User: The target is the hydrogenase maturation protease from Ectothiorhodospira.

Target sequence: MGVLVIGIGSPFGEDTLGWEAVETLPPISGVNTLTLDRPGAGLIEAMKEQHSVILVDAMDAGGPPGAVHALSMDDLVHPDTTVSSHNLGVVGALALGKAMGVLPPTVHIIGIQMGSTPMPDEIRKSALARIHQQIRDWIS

Starting nanobody, numbered sequentially: EVQLVESGGGLVQAGGSLRLSCVASGIILRISPMAWYRQPPGNERDWVATILGRTTLYADSVKGRFTVSRDNAKNTLYLQMNSLEPEDTATYYCWDPHNRIWGQGTLVTVSS

Predicted starting complex, target first:
Amino acid sequence: MGVLVIGIGSPFGEDTLGWEAVETLPPISGVNTLTLDRPGAGLIEAMKEQHSVILVDAMDAGGPPGAVHALSMDDLVHPDTTVSSHNLGVVGALALGKAMGVLPPTVHIIGIQMGSTPMPDEIRKSALARIHQQIRDWIS
Amino acid sequence: EVQLVESGGGLVQAGGSLRLSCVASGIILRISPMAWYRQPPGNERDWVATILGRTTLYADSVKGRFTVSRDNAKNTLYLQMNSLEPEDTATYYCWDPHNRIWGQGTLVTVSS
Repeated sequence: MGVLVIGIGSPFGEDTLGWEAVETLPPISGVNTLTLDRPGAGLIEAMKEQHSVILVDAMDAGGPPGAVHALSMDDLVHPDTTVSSHNLGVVGALALGKAMGVLPPTVHIIGIQMGSTPMPDEIRKSALARIHQQIRDWIS
Repeated sequence: EVQLVESGGGLVQAGGSLRLSCVASGIILRISPMAWYRQPPGNERDWVATILGRTTLYADSVKGRFTVSRDNAKNTLYLQMNSLEPEDTATYYCWDPHNRIWGQGTLVTVSS
């Protein structure tokens, strides 16, 4: 039973951290990786037929830049939620995939708090290490 | 005009509890992420907690002891603080990251 780790980002500014997390993840048996350029609904296609998916994406939740959070998919896509794509880019695709009944049985989300200025290298490295540890914790 | 007014601070013994309130006017708290920060004496403001929709996020130092919540009918943000320690002594602020507005703060002093 395999795991797919998807880094979400874009080539603009600091929006590459999700990509970097995936590209620097040491190889793990049974784990495949993929990077996507802000795919929108295309995320649903990438997740189809997968048993377990881990998403890594930037978030805007008013906390300190570089903070790494494990997020609950059910809370993010709850019908009463007010979380928007501005706060976490994958929310729209996750809500659509849930409504269509096509999401994998297991979806884990890692959010990385971004700031308005470039992230210092030490904070960036710490965030990457934390993301990698969270991925290892879920896989084991 | 957007205003945030904190209340509920005070002096409490270590191991005790307090509940802070942040009443908002000029915004609807339900649709914005809201955060609590604290500023210990002589230090910078540190993030404590965020509420974003149904998602709640906490600094490692308060996880399991503090709970952020909101009452949409009262347009009020809460911070329930349990098992307080002297290190929790600080002025606590609510923060609206969208409008970039701080409250005036409420002082919490935890005695040993």

All structures here, and all judgments of whether binding rises, falls or holds, are computed rather than measured.

What's the likely effect of the binder edits T50I, G53L, R54Y and L57R?

Reply: Likely a large loss in binding. The starting binder's T50 hydrogen-bonds to the backbone of target A61, R54 rests against target D75 and H78, and L57 against target H69. The variant docks differently, by target W19, E23 and T35. Isoleucine lacks threonine's hydroxyl and tyrosine lacks arginine's charge, but no single edit can be blamed.

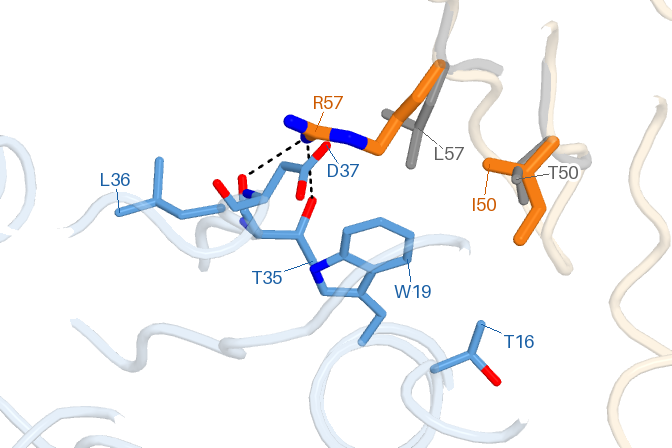
L57R and T50I near target W19 and T35, with the old binder laid onto the new pose; old side chains are gray, new ones orange and target residues blue. Each close-up shows one of several predicted models, with close polar atoms joined by dashes; some don't hold up in repeat predictions, and the text doesn't count them.

User: Should H98N be avoided?

Reply: No, it is predicted to boost binding. In CDR3, H98 has no stable contact, whereas the smaller N98 hydrogen-bonds to target N87, plausibly because two amides can pair as donor and acceptor. Binder P33 also settles against target N87, and binder R54 gains a backbone hydrogen bond with target D75, though binder R30 loses its bond to target T82. This variant becomes the incumbent.

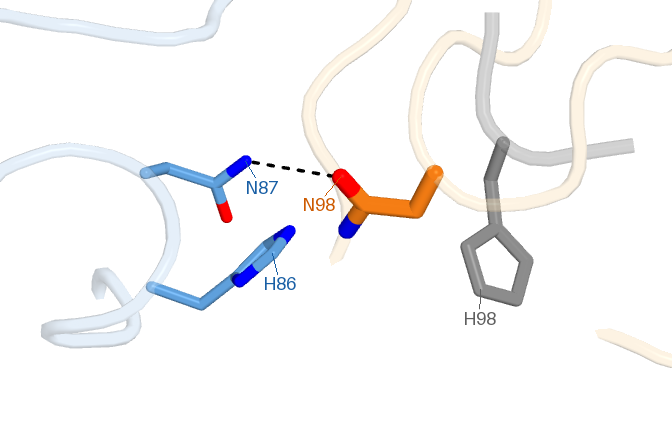
H98N beside target H86 and N87.

User: Are G53A, R54S, T55E and N98D together likely to make the binder stickier?

Reply: No, likely much less sticky. The incumbent's R54 forms a salt bridge with target D80 and hydrogen bonds with D75 and H78, while its N98 bonds to target N87. The variant loses these and moves to target G40, A41, E45 and K48. Removing a positive charge and adding two negative ones probably suits the original, aspartate-rich site poorly.

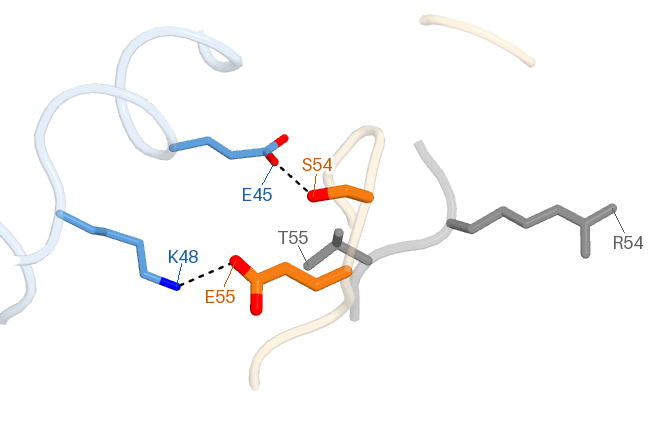
R54S and T55E near target E45 and K48, with the old binder laid onto the new pose.

User: Describe the change in predicted affinity from I31D, T55A, T56L and P97V.

Reply: Predicted affinity rises, and all four edits join H98N in the incumbent. A55 packs against target D75, which T55 only grazes. V97 lies on target D60 and A61, where P97 covers A61 and G62, and binder Y37 moves its hydrogen bond from the backbone of target G62 to G63. Binder position 31 still only brushes target T82, and 56 has no stable contact. The small alanine may fit more snugly, but the edits share the credit.

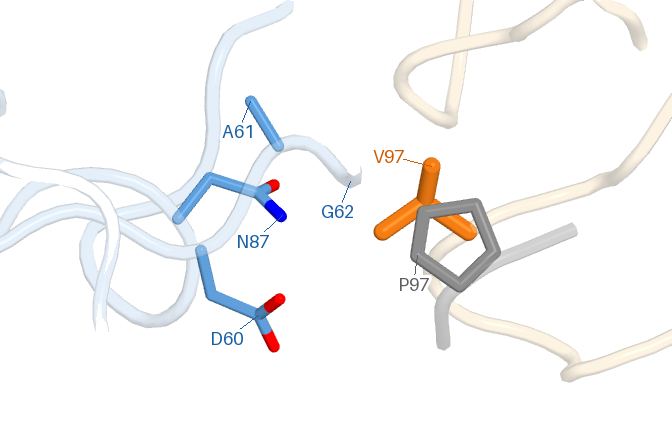
P97V beside target D60, A61, G62 and N87.

User: True or false: relative to the incumbent, L52F, G53P, A55S and L57I would favor binding.

Reply: False; they are predicted to disfavor it strongly. In CDR2, L52 nestles against target L76 and V83, whereas F52 reaches target M59, A61, L71 and D75 in a shifted pose. Binder R54 loses its hydrogen bonds to target D75 and H78, and binder positions 55 and 57 loosen. A bulky ring beside a rigid proline may distort the loop.

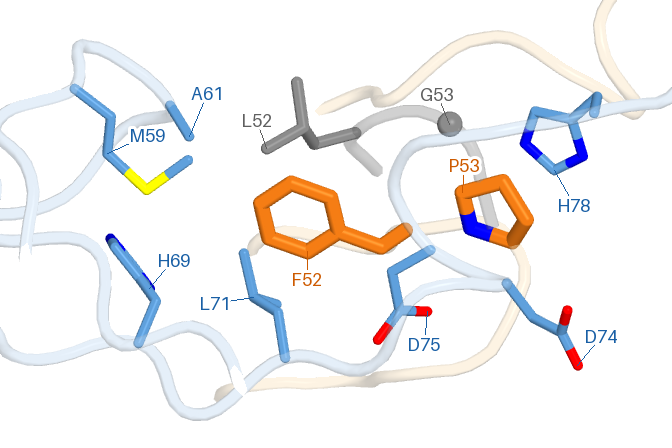
L52F and G53P among target M59, A61, L71 and D75.

User: What's the likely effect of R30T, D31N, A55L and L57V?

Reply: Likely a large loss in binding, which the contacts don't explain. T30 keeps R30's contact with target T81 and adds a backbone bond with T82, while N31 still skims that residue. L55 adds target L71 to its D75 contact, and V57 stays on target H69.

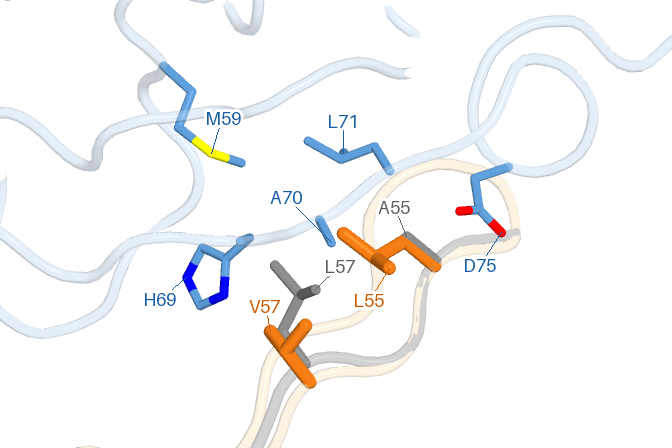
A55L and L57V near target H69, L71 and D75.

User: Should the combination of R30G, L52K, L57I and N98R be avoided?

Reply: Yes, predicted binding drops sharply, and no reliable pose emerges. The edits put a charge where binder L52 meets the nonpolar target L76 and V83, and replace the amide that bonds to target N87. Either could hurt, as could the edits at 30 and 57.

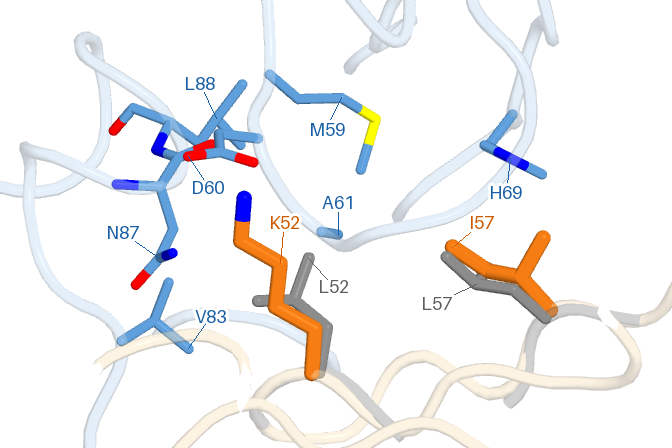
L52K and L57I near target H69 and V83, with the variant laid onto the earlier pose.

User: Is D31N alone likely to make the binder stickier?

Reply: No, binding is likely about unchanged, and the incumbent keeps D31. Both side chains only brush target T82, so the charge at this CDR1 position seems unimportant. That suggests the earlier loss with R30T, A55L and L57V owes little to D31N.

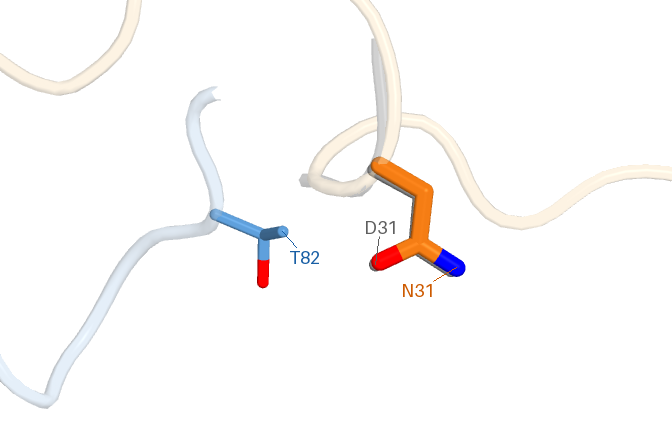
D31N beside target T82.

User: Describe the change in predicted affinity from G53R, R54Y, A55Y and V97I.

Reply: Predicted affinity falls steeply, with no dependable pose. The incumbent's R54 forms a salt bridge with target D74, hydrogen-bonds with D75 and H78, and lies against T81. Tyrosine cannot supply that charge, and large side chains replacing the binder's G53 and A55 may crowd the loop.

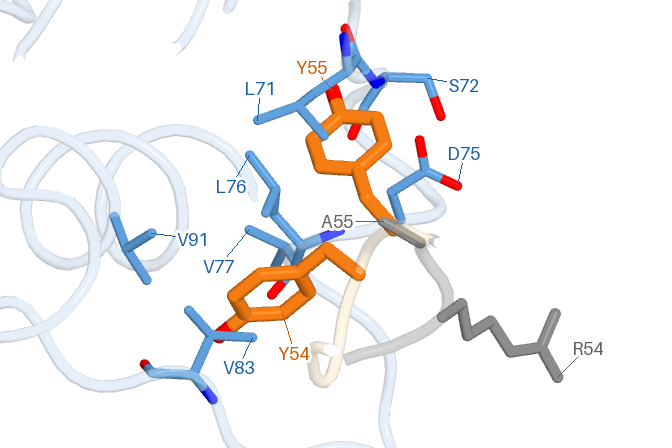
R54Y and A55Y near target L71, D75 and L76, with the variant laid onto the earlier pose.

User: True or false: D31T, R54H, A55N and V97W would favor binding.

Reply: False; binding is expected to be far weaker. H54 only grazes target D75, giving up the arginine's network, and N55 slips off that residue. In a shifted pose, W97 adds target M59 and binder CDR1 gains contacts around target L76 to D80. These apparently cannot repay the losses, which include binder Y37's bond to target G63.

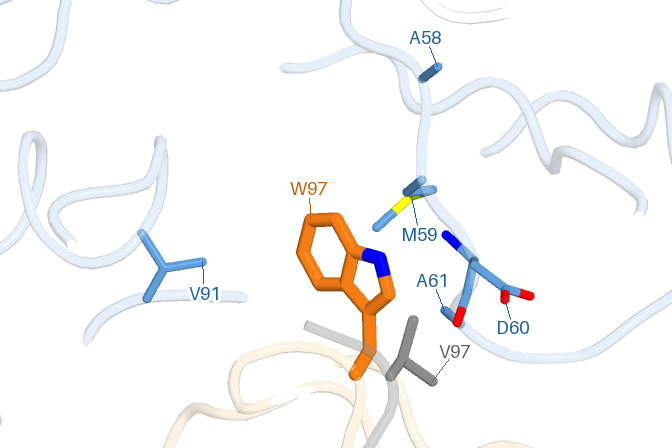
V97W near target M59, D60 and A61, with the old binder laid onto the new pose.

User: What's the likely effect of T50W?

Reply: Likely a large loss in binding; the variant finds no convincing pose. Binder T50 sits against target A61 and hydrogen-bonds to its backbone. Tryptophan removes the hydroxyl and adds a large ring, so the lost bond, crowding or both could be responsible.

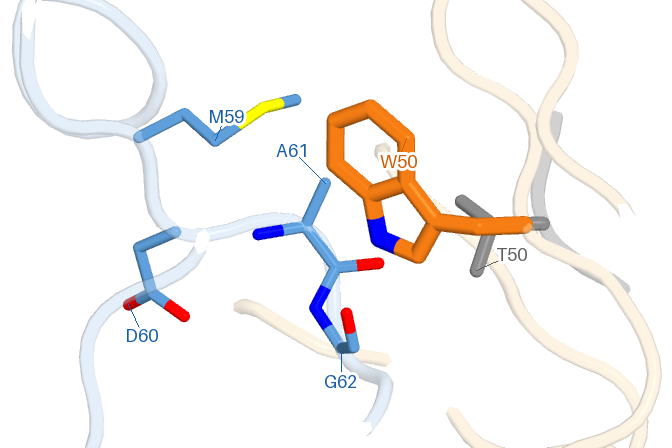
T50W near target D60, A61 and G62, with the variant laid onto the earlier pose.

User: Should the set P33V, G53K, R54T and L57Q be avoided?

Reply: Yes, binding is predicted to fall heavily, and the pose is unresolved. The edits alter the binder residues resting on target N87 and H69 and remove the arginine that pairs with target D74. A lysine next door evidently doesn't rescue this combination.

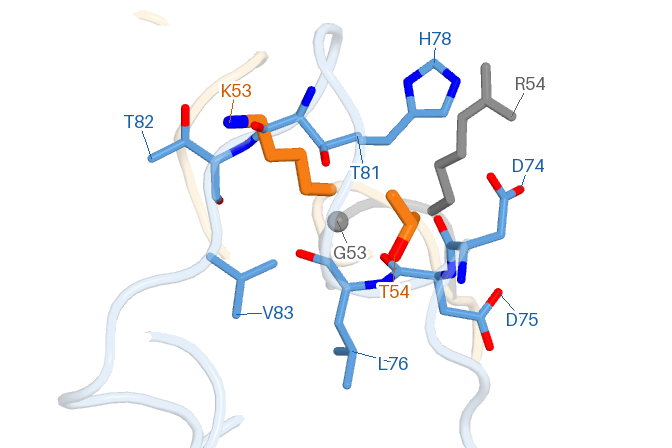
R54T and G53K near target D74, D75 and H78, with the variant laid onto the earlier pose.

User: Is V97P likely to make the binder stickier?

Reply: No, binding is likely about the same, so V97 stays. Proline trades target D60 for G62 while keeping A61, and binder Y37 bonds to target G62 again. Either compact, nonpolar residue seems to serve, suggesting that the earlier four-edit gain does not depend on P97V.

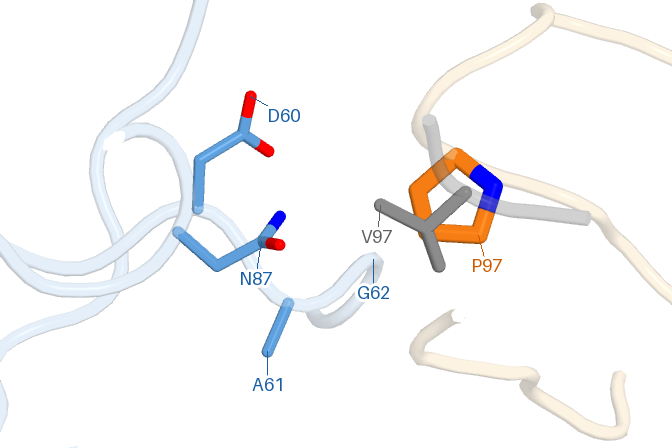
V97P beside target D60, A61 and G62.

User: Describe the change in predicted affinity from L52I.

Reply: Predicted affinity holds roughly steady, and the incumbent keeps L52. Isoleucine retains target V83 and exchanges L76 for A61, while binder R30 gains a hydrogen bond to target T82. This patch appears to accept either branching of a medium-sized hydrocarbon side chain.

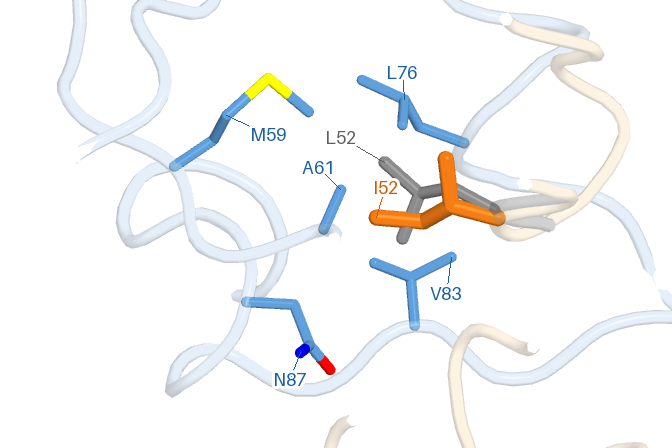
L52I among target A61, L76 and V83.

User: True or false: T50W, G53F, R54K and N98L would favor binding.

Reply: False; a large loss is predicted, without a trustworthy pose. T50W does this alone, so little can be learned about the others. Lysine keeps arginine's charge, but leucine cannot make N98's hydrogen bond to target N87.

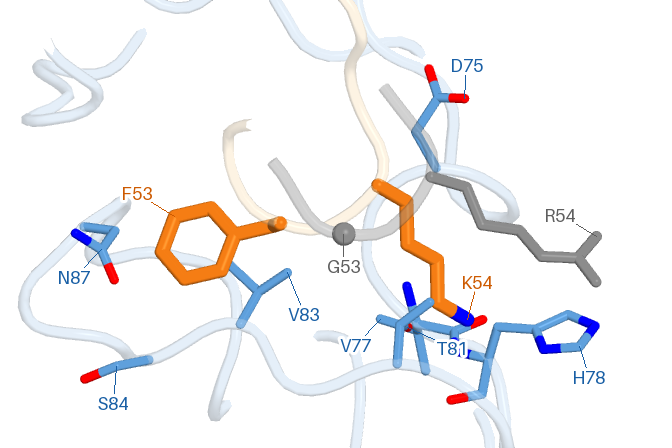
R54K and G53F near target D75, H78 and V83, with the variant laid onto the earlier pose.

User: What's the likely effect of L52E?

Reply: Likely a large loss in binding, and no credible pose remains. Binder L52 covers target L76 and V83, where a carboxylate would have to shed water with little in return. Since isoleucine is tolerated, the position probably needs hydrophobic character.

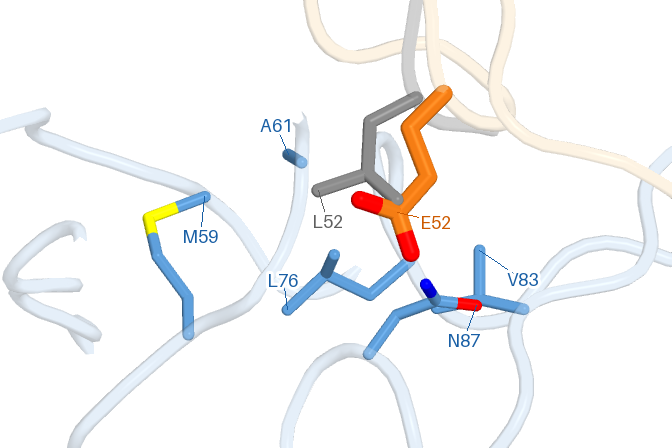
L52E near target L76 and V83, with the variant laid onto the earlier pose.

User: Should T50A, G53S, N98I and R100L together be avoided?

Reply: Yes, modelled binding drops a long way. The binder loses the side chains that hydrogen-bond to target A61 and N87, and docks differently, with A50, I98 and L100 on target L96, L88 and V91. These greasy contacts seem a poor substitute for bonds that fix an orientation.

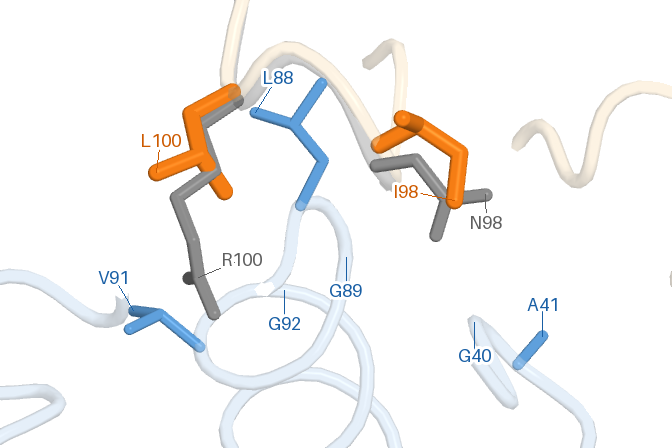
N98I and R100L near target L88 and V91, with the old binder laid onto the new pose.

User: Is P33L likely to make the binder stickier?

Reply: No, likely less sticky. Leucine keeps proline's contact with target N87 and adds A61, but binder V97 loses target D60. The larger side chain may nudge CDR3 aside, or CDR1 may miss proline's rigidity.

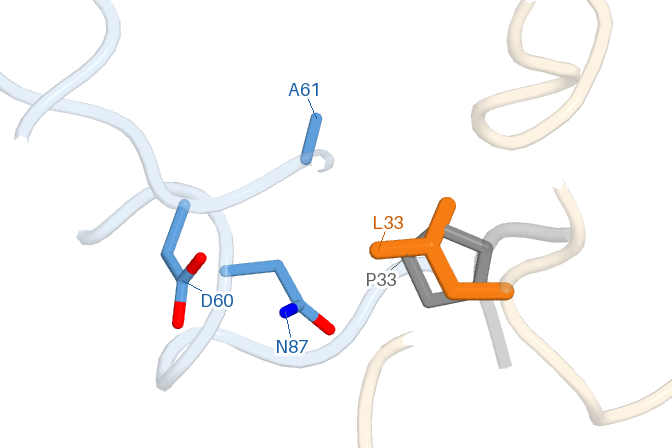
P33L beside target D60, A61 and N87.

User: Which design is best overall, and what does this target want?

Reply: The best carries I31D, T55A, T56L, P97V and H98N. It is predicted to bind better than the start, with a confidently modelled interface.

Final sequence: EVQLVESGGGLVQAGGSLRLSCVASGIILRDSPMAWYRQPPGNERDWVATILGRALLYADSVKGRFTVSRDNAKNTLYLQMNSLEPEDTATYYCWDVNNRIWGQGTLVTVSS

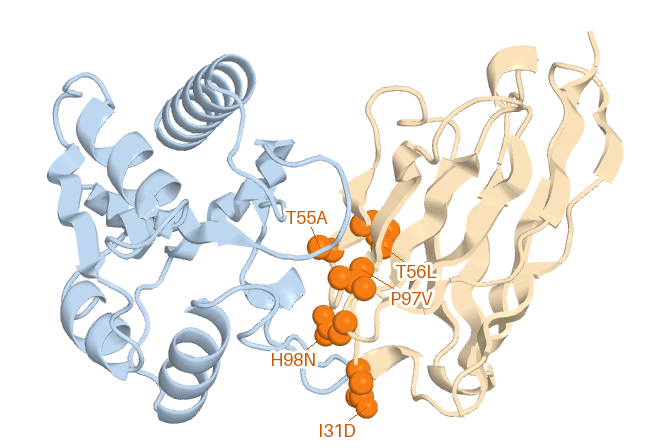
The final complex, with the target pale blue, the binder pale orange and side chains that differ from the start as orange spheres.

The predictions favor a small hydrogen-bonding threonine at binder position 50 for target A61, leucine or isoleucine at 52 for the patch around target V83, and asparagine at 98 for target N87. They favor proline over leucine at binder position 33, and accept valine or proline at 97 and aspartate or asparagine at 31. The binder's framework Y37 and W47 hold the target loop around G63 and P64.

They also favor keeping binder R54 for target D74, D75 and H78, flanked by small G53 and A55, with L57 on target H69, though these four positions change only alongside other edits. The predictions disfavor bulk at binder position 50, negative charge at 52, and broad CDR2 changes that trade its hydrogen bonds for new contacts elsewhere.